Student: The target is putative FAD-linked sulfhydryl oxidase 088R from Frog virus 3: MHGCNCNRVSGHLSAVRSSGLENGPFGPSGFGPSMWFTMHSGAAERAIRGGYLTENEKAAWESWLRNLWVCIPCESCRRHYMGIVNAVDFGSVNTGDKVFRLTVDIHNMVNARLNKPHVTLQKAICIYGLDTKLGPASTITFRANTSTFN

The starting nanobody is: EVQLLESGGGLVQPGGSLRLSCAASGFTFDDYVMSWVRQAPGKGPEWVSGIGGSGLLKYYADSVKGRFTISRDNSKNTLYLQMNSLRAEDTAVYYCARLTPEGGGFNIDYRGQGTLVTVSS

Predicted structure:
């Protein structure tokens, strides 16, 4: 039972928010990179499969993105995220490529708020292996470092 | 050199419609958030609408929601504003603006010369 060295973090949520524990599980540098990686990876894989989204897929992507705020453990982060998704024209999001572009746009809106660099669509394509010249699986110079877009 | 050239302004009756265009050059258009800003005679500038680089995120001031639609065609490097149900208080010079992230938000780093929209009986 003593193999876990985790500190308890849930008992002092207000202290986490006020003390600069930005890298903790409730800070944007903590939970953020995993959330972005999941979002971008799912969208990139759908883009690789090509074609138009089915109506069920469109509904699922819209519902998931609109409700993702329940998984954001930072109140100000939740509010900002909800503001971004309220601006999305989901009716136009009908291909995997557009889903991927949407996730990049959402991420860049958050980066602007956090004073983090803008990442171009071309750079995001390289990071997630959508470069058609080399193919996703064939990149030997694979951009293994997603830290430039976390 | 960044250039933004607005067109499509004119005189229109209340309830009428206009479509503004902004031809962009000198930069990679689809990398930038773009915006429309207006300035009524004798007043300060007012932000009207913004659109993300992909065209999928669209923002509107409360005063224009439901009446104005922003769009872009990245293959033509052109920004659009469709203005419906125009009112006298929409009378202004409308500017196309390029935004850059700054200070936790966005600031205008370039804008065009503007196009005049007059809504009058």
């Amino acid at each position: 039972m003593h193999g876990c060295n985790c500190n308890r973090v849930s008992g002092h949520l207000s202290a986490v928010r006020s003390s600069g524990l930005e890298n903790g599980p409730f800070g944007p540098s903590g939970f953020g990179p995993s959330m972005w990686f999941t979002m971008h990876s799912g969208a990139a894989e759908r883009a690789i499969r090509g074609g138009y989204l089915t109506e069920n897929e469109k509904a699922a992507w819209e519902s998931w993105l609109r409700n993702l705020w329940v998984c954001i453990p930072c109140e100000s982060c939740r509010r900002h995220y909800m503001g971004i998704v309220n601006a999305v024209d989901f009716g136009s999001v009908n291909t995997g490529d557009k889903v991927f572009r949407l996730t990049v746009d959402i991420h860049n809106m958050v980066n602007a708020r956090l004073n983090k660099p803008h990442v171009t669509l071309q750079k995001a394509i390289c990071i997630y292996g959508l470069d058609t010249k080399l193919g996703p699986a064939s990149t030997i110079t694979f951009r293994a470092n997603t830290s430039t877009f976390n | 050199e960044v250039q933004l050239l607005e067109s499509g302004g004119g005189l229109v009756q209340p309830g009428g419609s206009l479509r503004l265009s902004c031809a962009a050059s000198g930069f990679t258009f689809d990398d930038y958030v773009m915006s429309w800003v207006r300035q009524a005679p004798g007043k300060g500038p007012e932000w009207v609408s913004g659109i993300g680089g992909s065209g999928l995120l669209k923002y509107y001031a409360d005063s224009v929601k439901g009446r104005f639609t922003i769009s872009r065609d990245n293959s033509k490097n052109t920004l659009y504003l469709q203005m419906n149900s125009l009112r006298a208080e929409d009378t202004a010079v409308y500017y196309c603006a390029r935004l850059t992230p700054e200070g936790g938000g966005f600031n205008i780093d370039y804008r065009g010369q503007g196009t005049l929209v007059t809504v009058s009986s």

Tutor: All structures and binding outcomes here are computed, not measured.

Student: Numbering sequentially along each chain, what does L56V+T100I+F106Y do to the binder?

Tutor: In CDR2, L56 lies against target V93, K98 and L102, and its backbone hydrogen-bonds to that of target D89. In CDR3, F106 touches target M109 and A112, while T100 has no steady partner. The modelled interaction gets far weaker. No reliable pose emerges, and the three effects cannot be separated here.

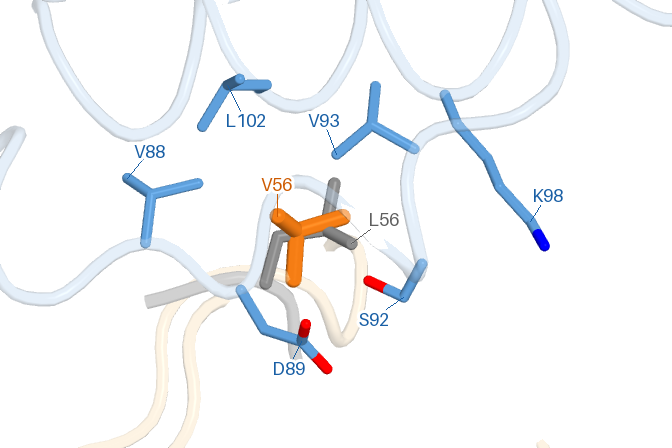
L56V, old side chain gray and new orange, with target residues including V93, K98 and L102 in blue. Each close-up shows one of several predicted models, with close polar atoms joined by dashes; the description keeps to bonds found in a majority of the models.

Student: What about E102Y?

Tutor: Binder E102, in CDR3, only grazes target N115. The modelled interaction is essentially unchanged, so the start remains the running best. Tyrosine is just as peripheral. Binder L57 gains contact with target L102, and binder K58 loses its salt bridge to target D89.

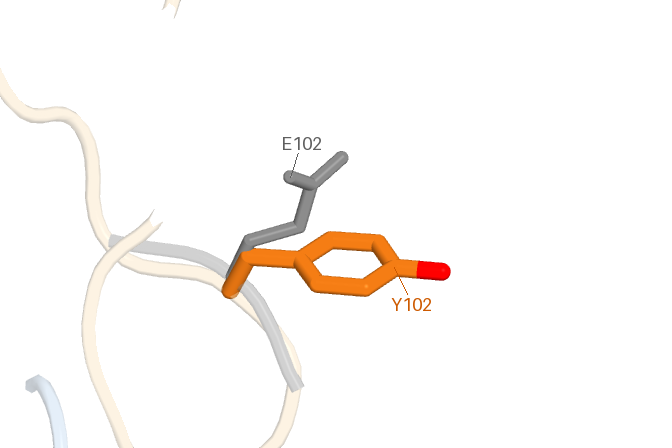
The binder's E102Y substitution.

Student: And L56V alone?

Tutor: This shortens the leucine lying against target V93, K98 and L102. The modelled interaction becomes much weaker, with no dependable pose. Valine branches close to the backbone and probably cannot reach across this patch. That alone could account for the first candidate's result.

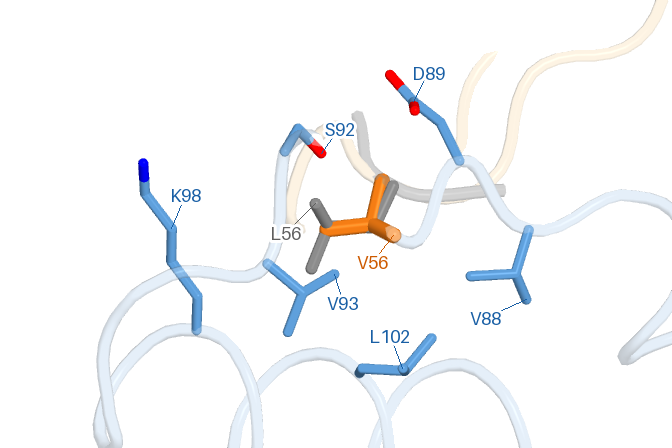
L56V with target D89, V93, K98 and L102.

Student: What happens with Y59A?

Tutor: Y59 in CDR2 rests on target A87 and M109. Alanine makes the modelled interaction far weaker and the binder's placement uncertain. A methyl group presumably cannot cover the nonpolar surface that the ring does.

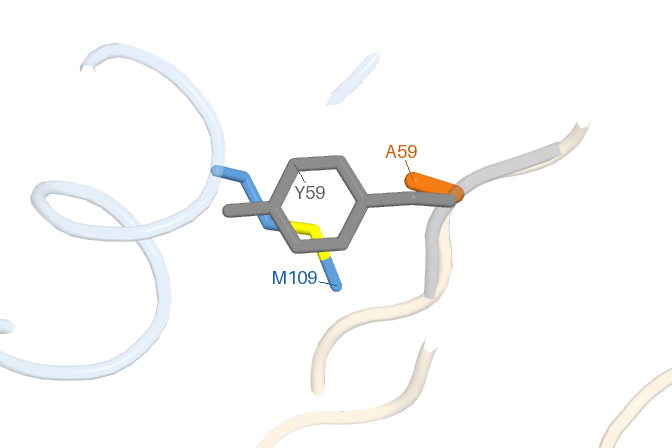
Y59A with target M109.

Student: How does G104L fare?

Tutor: The backbone of G104, in CDR3, hydrogen-bonds to target N115. The modelled interaction weakens sharply, and no convincing pose remains. Leucine may crowd the site or disfavor a bend that glycine allows.

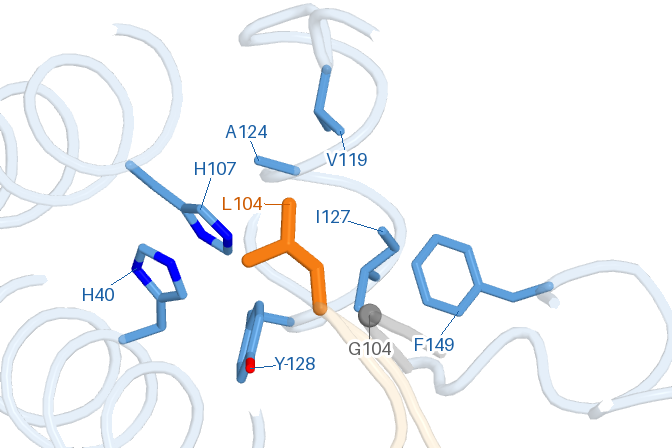
G104L with target H40, H107, V119 and Y128.

Student: What does K58I do?

Tutor: K58 in CDR2 pairs its backbone with that of target A87 and forms the salt bridge to target D89. The result is a much weaker modelled interaction, without a trustworthy pose. Since E102Y loses that bridge harmlessly, charge seems an incomplete explanation; isoleucine may disturb the backbone pairing.

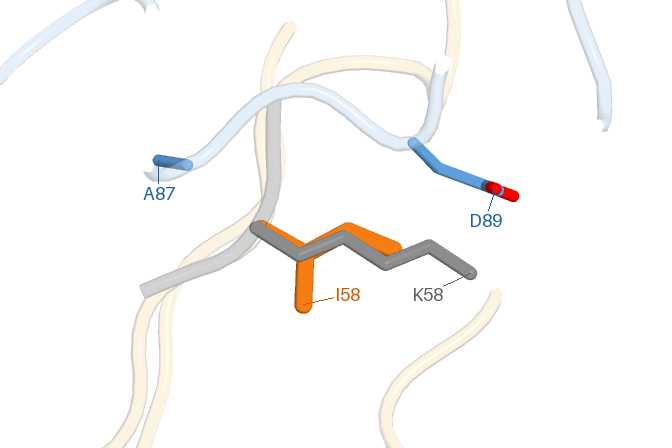
K58I with target A87 and D89.

Student: And G104E?

Tutor: This again replaces the glycine bonded to target N115. The modelled interaction gets far weaker, and the pose is unresolved. With nonpolar and charged replacements faring alike, glycine's small size or flexibility probably matters.

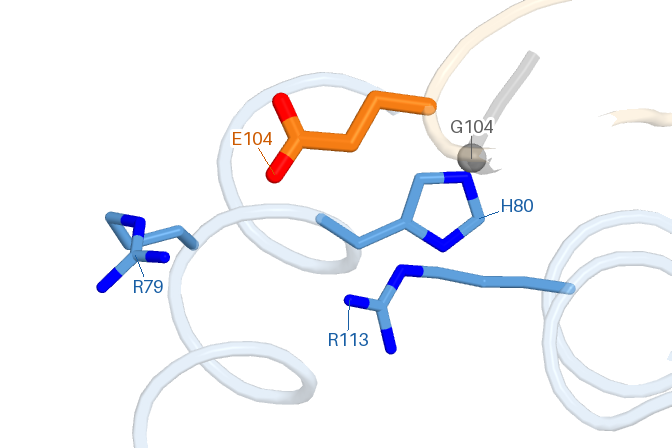
G104E with target R79, H80 and R113.

Student: What about G103T next door?

Tutor: Binder G103 only brushes target N115. Threonine greatly weakens the modelled interaction, leaving no credible pose. The contacts don't explain this, though CDR3 may need glycine here to keep its shape.

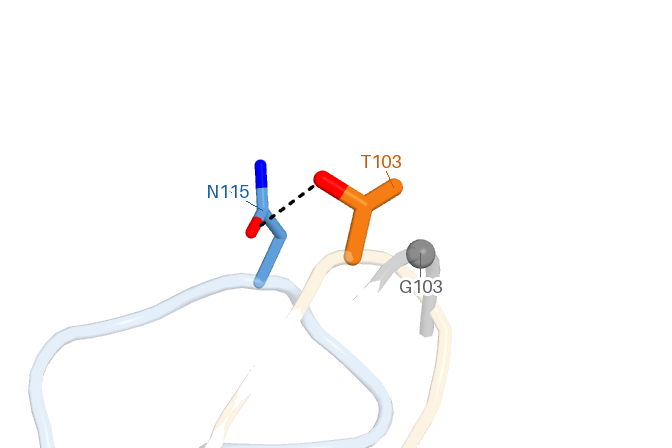
G103T with target N115.

Student: How about S54K?

Tutor: S54 in CDR2 hydrogen-bonds to target D105 through both backbone and hydroxyl. With lysine, the modelled interaction is far weaker and the binder has no definite position. Opposite charge apparently cannot replace the close fit of a short hydroxyl against a carboxylate.

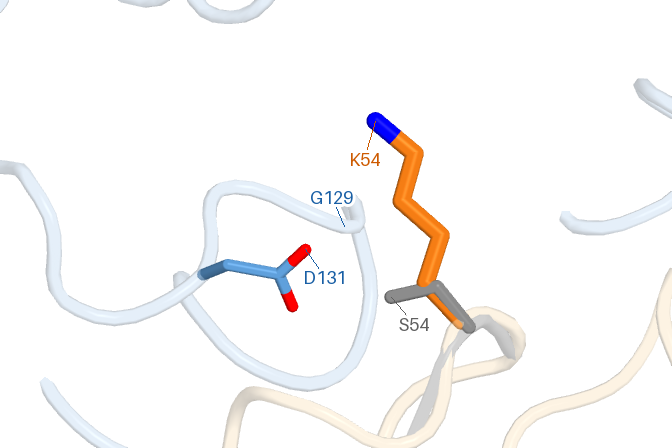
S54K with target G129 and D131.

Student: And S54H?

Tutor: The same serine bonds to target D105 are involved. Again the modelled interaction gets much weaker, with no reliable pose. Histidine can donate a hydrogen bond but, like lysine, is probably too large.

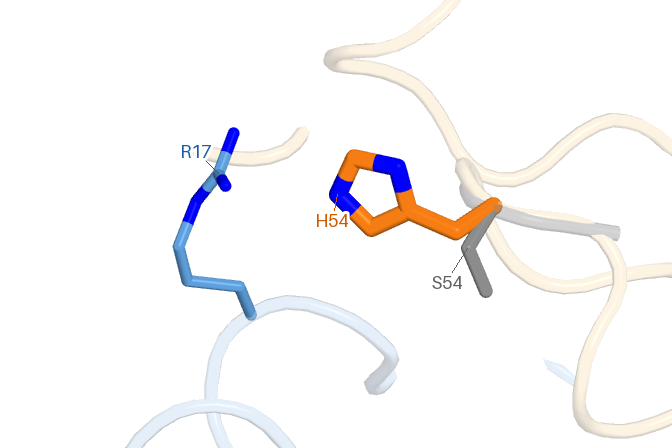
S54H with target R17.

Student: What does L57I do?

Tutor: L57 in CDR2 touches target I84 and V88. The modelled interaction gets stronger, and this candidate becomes the running best. Isoleucine meets target A87, V88, L102, D105 and I106. Moving the branch point seems to seat the same nonpolar bulk better against the target's helices.

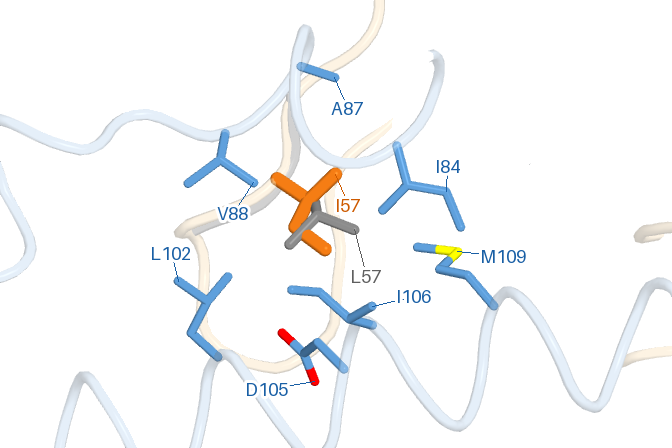
L57I with target I84, V88, L102 and I106.

Student: With I57 carried forward, what about G55D?

Tutor: G55 in CDR2 makes only glancing contact with target D105. Aspartate leaves the modelled interaction far weaker and the pose uncertain. It may repel that carboxylate or strain the turn.

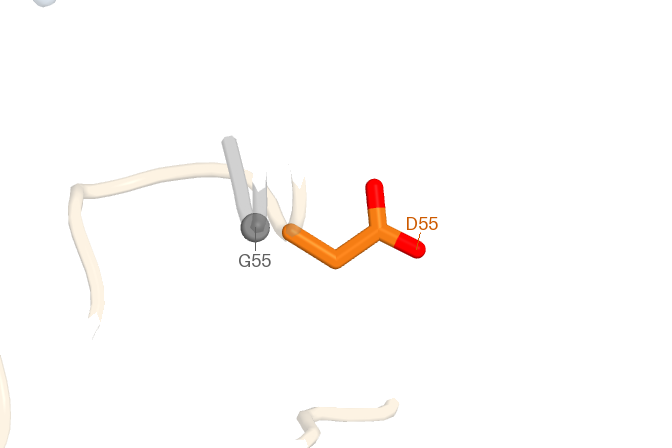
The binder's G55D substitution.

Student: How does G53F+I57L+K58I fare?

Tutor: In CDR2, G53 skims target D105, I57 fills the patch around target V88 and L102, and K58 pairs with target A87's backbone. The modelled interaction weakens greatly, with no clear pose. Undoing L57I and repeating K58I could explain that, so the effect of G53F is unknown.

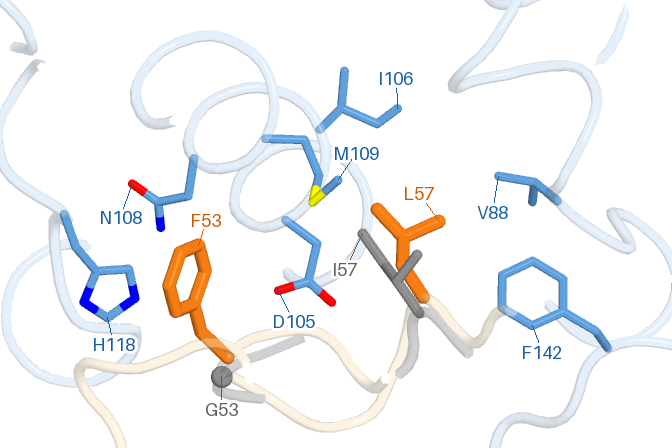
I57L and G53F with target V88, D105, M109 and H118.

Student: What about L56Q?

Tutor: Binder L56 now touches target S92, V93, K98 and L102. The modelled interaction gets far weaker. Glutamine keeps the backbone bond to target D89 and adds a hydrogen bond to target K98's backbone, but stops packing against S92 and K98. Elsewhere, binder D30 gains a salt bridge to target R101, and binder P101 shifts from target A112 to H118. The polar gains apparently cannot repay the lost nonpolar coverage.

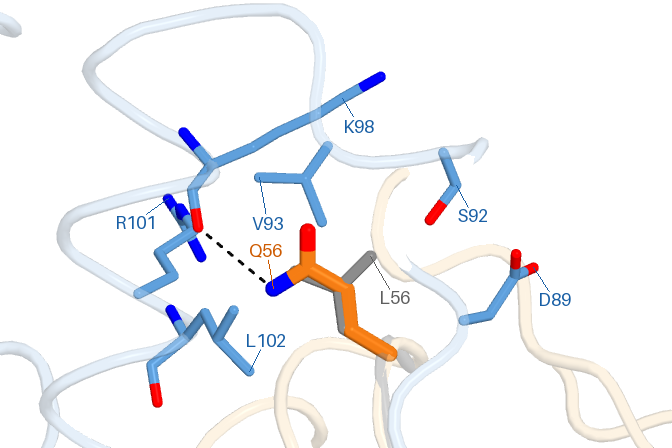
L56Q with target D89, V93, K98 and L102.

Student: And F106Y by itself?

Tutor: Binder F106 sits against target M109 and A112. Tyrosine gives a stronger modelled interaction and joins I57 in the running best. Its ring keeps target A112 but loses M109, so the contacts don't explain the gain. The hydroxyl may suit a partly exposed position.

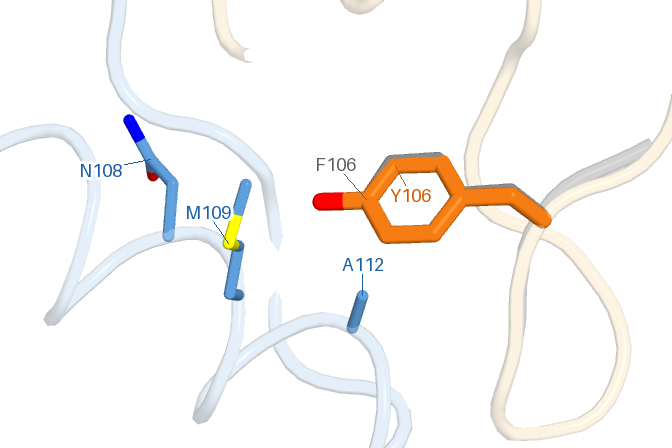
F106Y with target N108, M109 and A112.

Student: What does G53K+G104D+Y106Q do?

Tutor: Binder G53 lies near target D105, G104 bonds to target N115, and Y106 covers target A112. The modelled interaction becomes much weaker. Lysine touches and hydrogen-bonds to target H118, but neither new CDR3 residue holds a steady contact, and binder D31 loses target H118, T120 and L121. Losing glycine 104 plausibly contributes, given its other replacements, but no substitution is isolated.

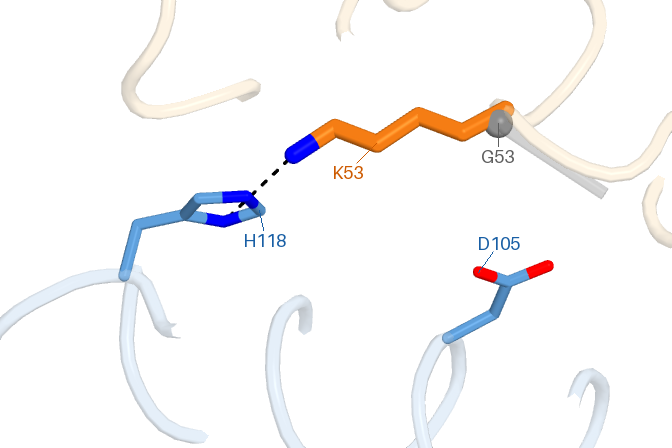
G53K with target D105 and H118.

Student: How about L56V+I57L+T100R?

Tutor: Binder L56 and I57 cover adjoining patches around target V93, V88 and L102, while T100 has no regular contact. A far weaker modelled interaction follows, with no dependable pose. Both CDR2 substitutions are disfavored in single comparisons, so this says little about arginine at 100.

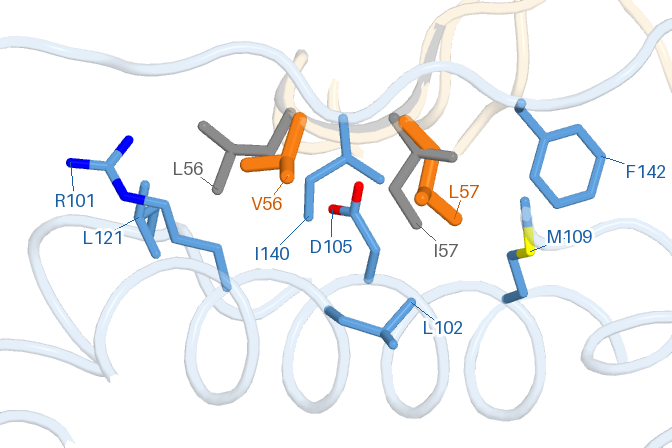
I57L and L56V with target R101, L102, D105 and M109.

Student: And D30E+L56F+E102S?

Tutor: D30 in CDR1 hardly reaches target L121, L56 covers target S92, V93, K98 and L102, and binder E102 has no steady partner. The modelled interaction gets slightly stronger, and all three substitutions enter the running best. E30 forms a salt bridge with target R101, which binder S54 no longer packs against. F56 keeps leucine's contacts, and S102 stays unengaged. Glutamate's reach or the larger ring may help, but neither is tested alone.

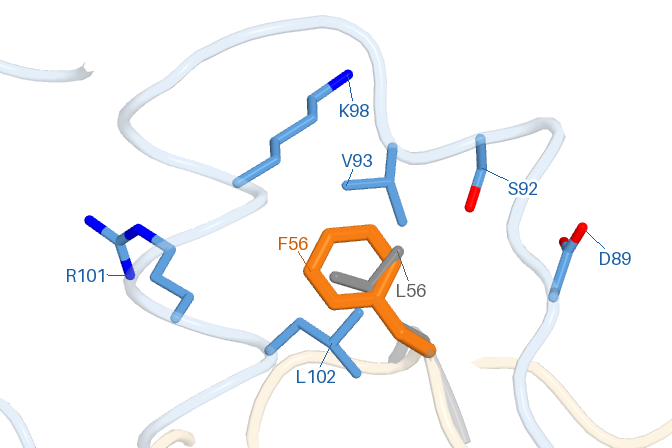
L56F with target S92, V93, K98 and L102.

Student: Which design is best overall?

Tutor: The one carrying D30E+L56F+I57 in place of L57, together with E102S+F106Y. Its modelled interaction is far stronger than the start's, and its interface is confidently predicted: EVQLLESGGGLVQPGGSLRLSCAASGFTFEDYVMSWVRQAPGKGPEWVSGIGGSGFIKYYADSVKGRFTISRDNSKNTLYLQMNSLRAEDTAVYYCARLTPSGGGYNIDYRGQGTLVTVSS

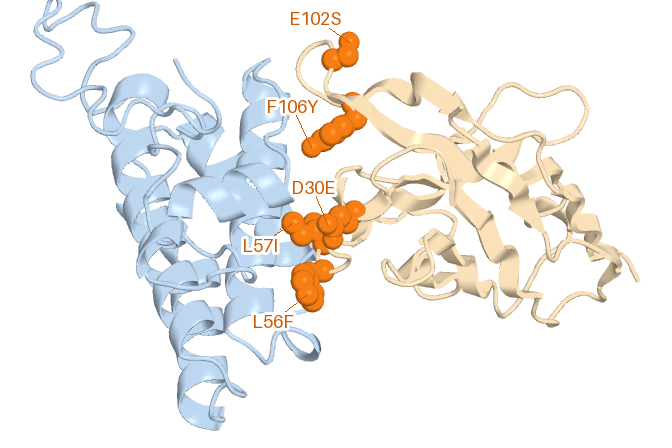
The final complex, target pale blue and binder pale orange, with side chains that differ from the start as orange spheres.

Student: What does this target want from a binder?

Tutor: The predictions favor an interface centred on CDR2. Position 56 suits leucine or phenylalanine against target V93, K98 and L102, position 57 suits isoleucine among target V88, L102 and I106, and Y59 supplies a ring over target A87 and M109. A small serine at 54 holds target D105, while the backbones of 56 and 58 pair with target D89 and A87.

Around that core, they favor glycine at binder 104 beside target N115, and tyrosine at 106, which in the final model touches target A112 and hydrogen-bonds to target H118. Binder P101 rests on those same residues. In CDR1, acidic E30 and D31 meet target R101 and the backbone of target L121, respectively, though their separate worth is untested.

The predictions argue against valine or glutamine at binder 56, bulk at 54, isoleucine at 58 and trimming 59. They also favor leaving glycines 55, 103 and 104 alone, even where these scarcely touch the target.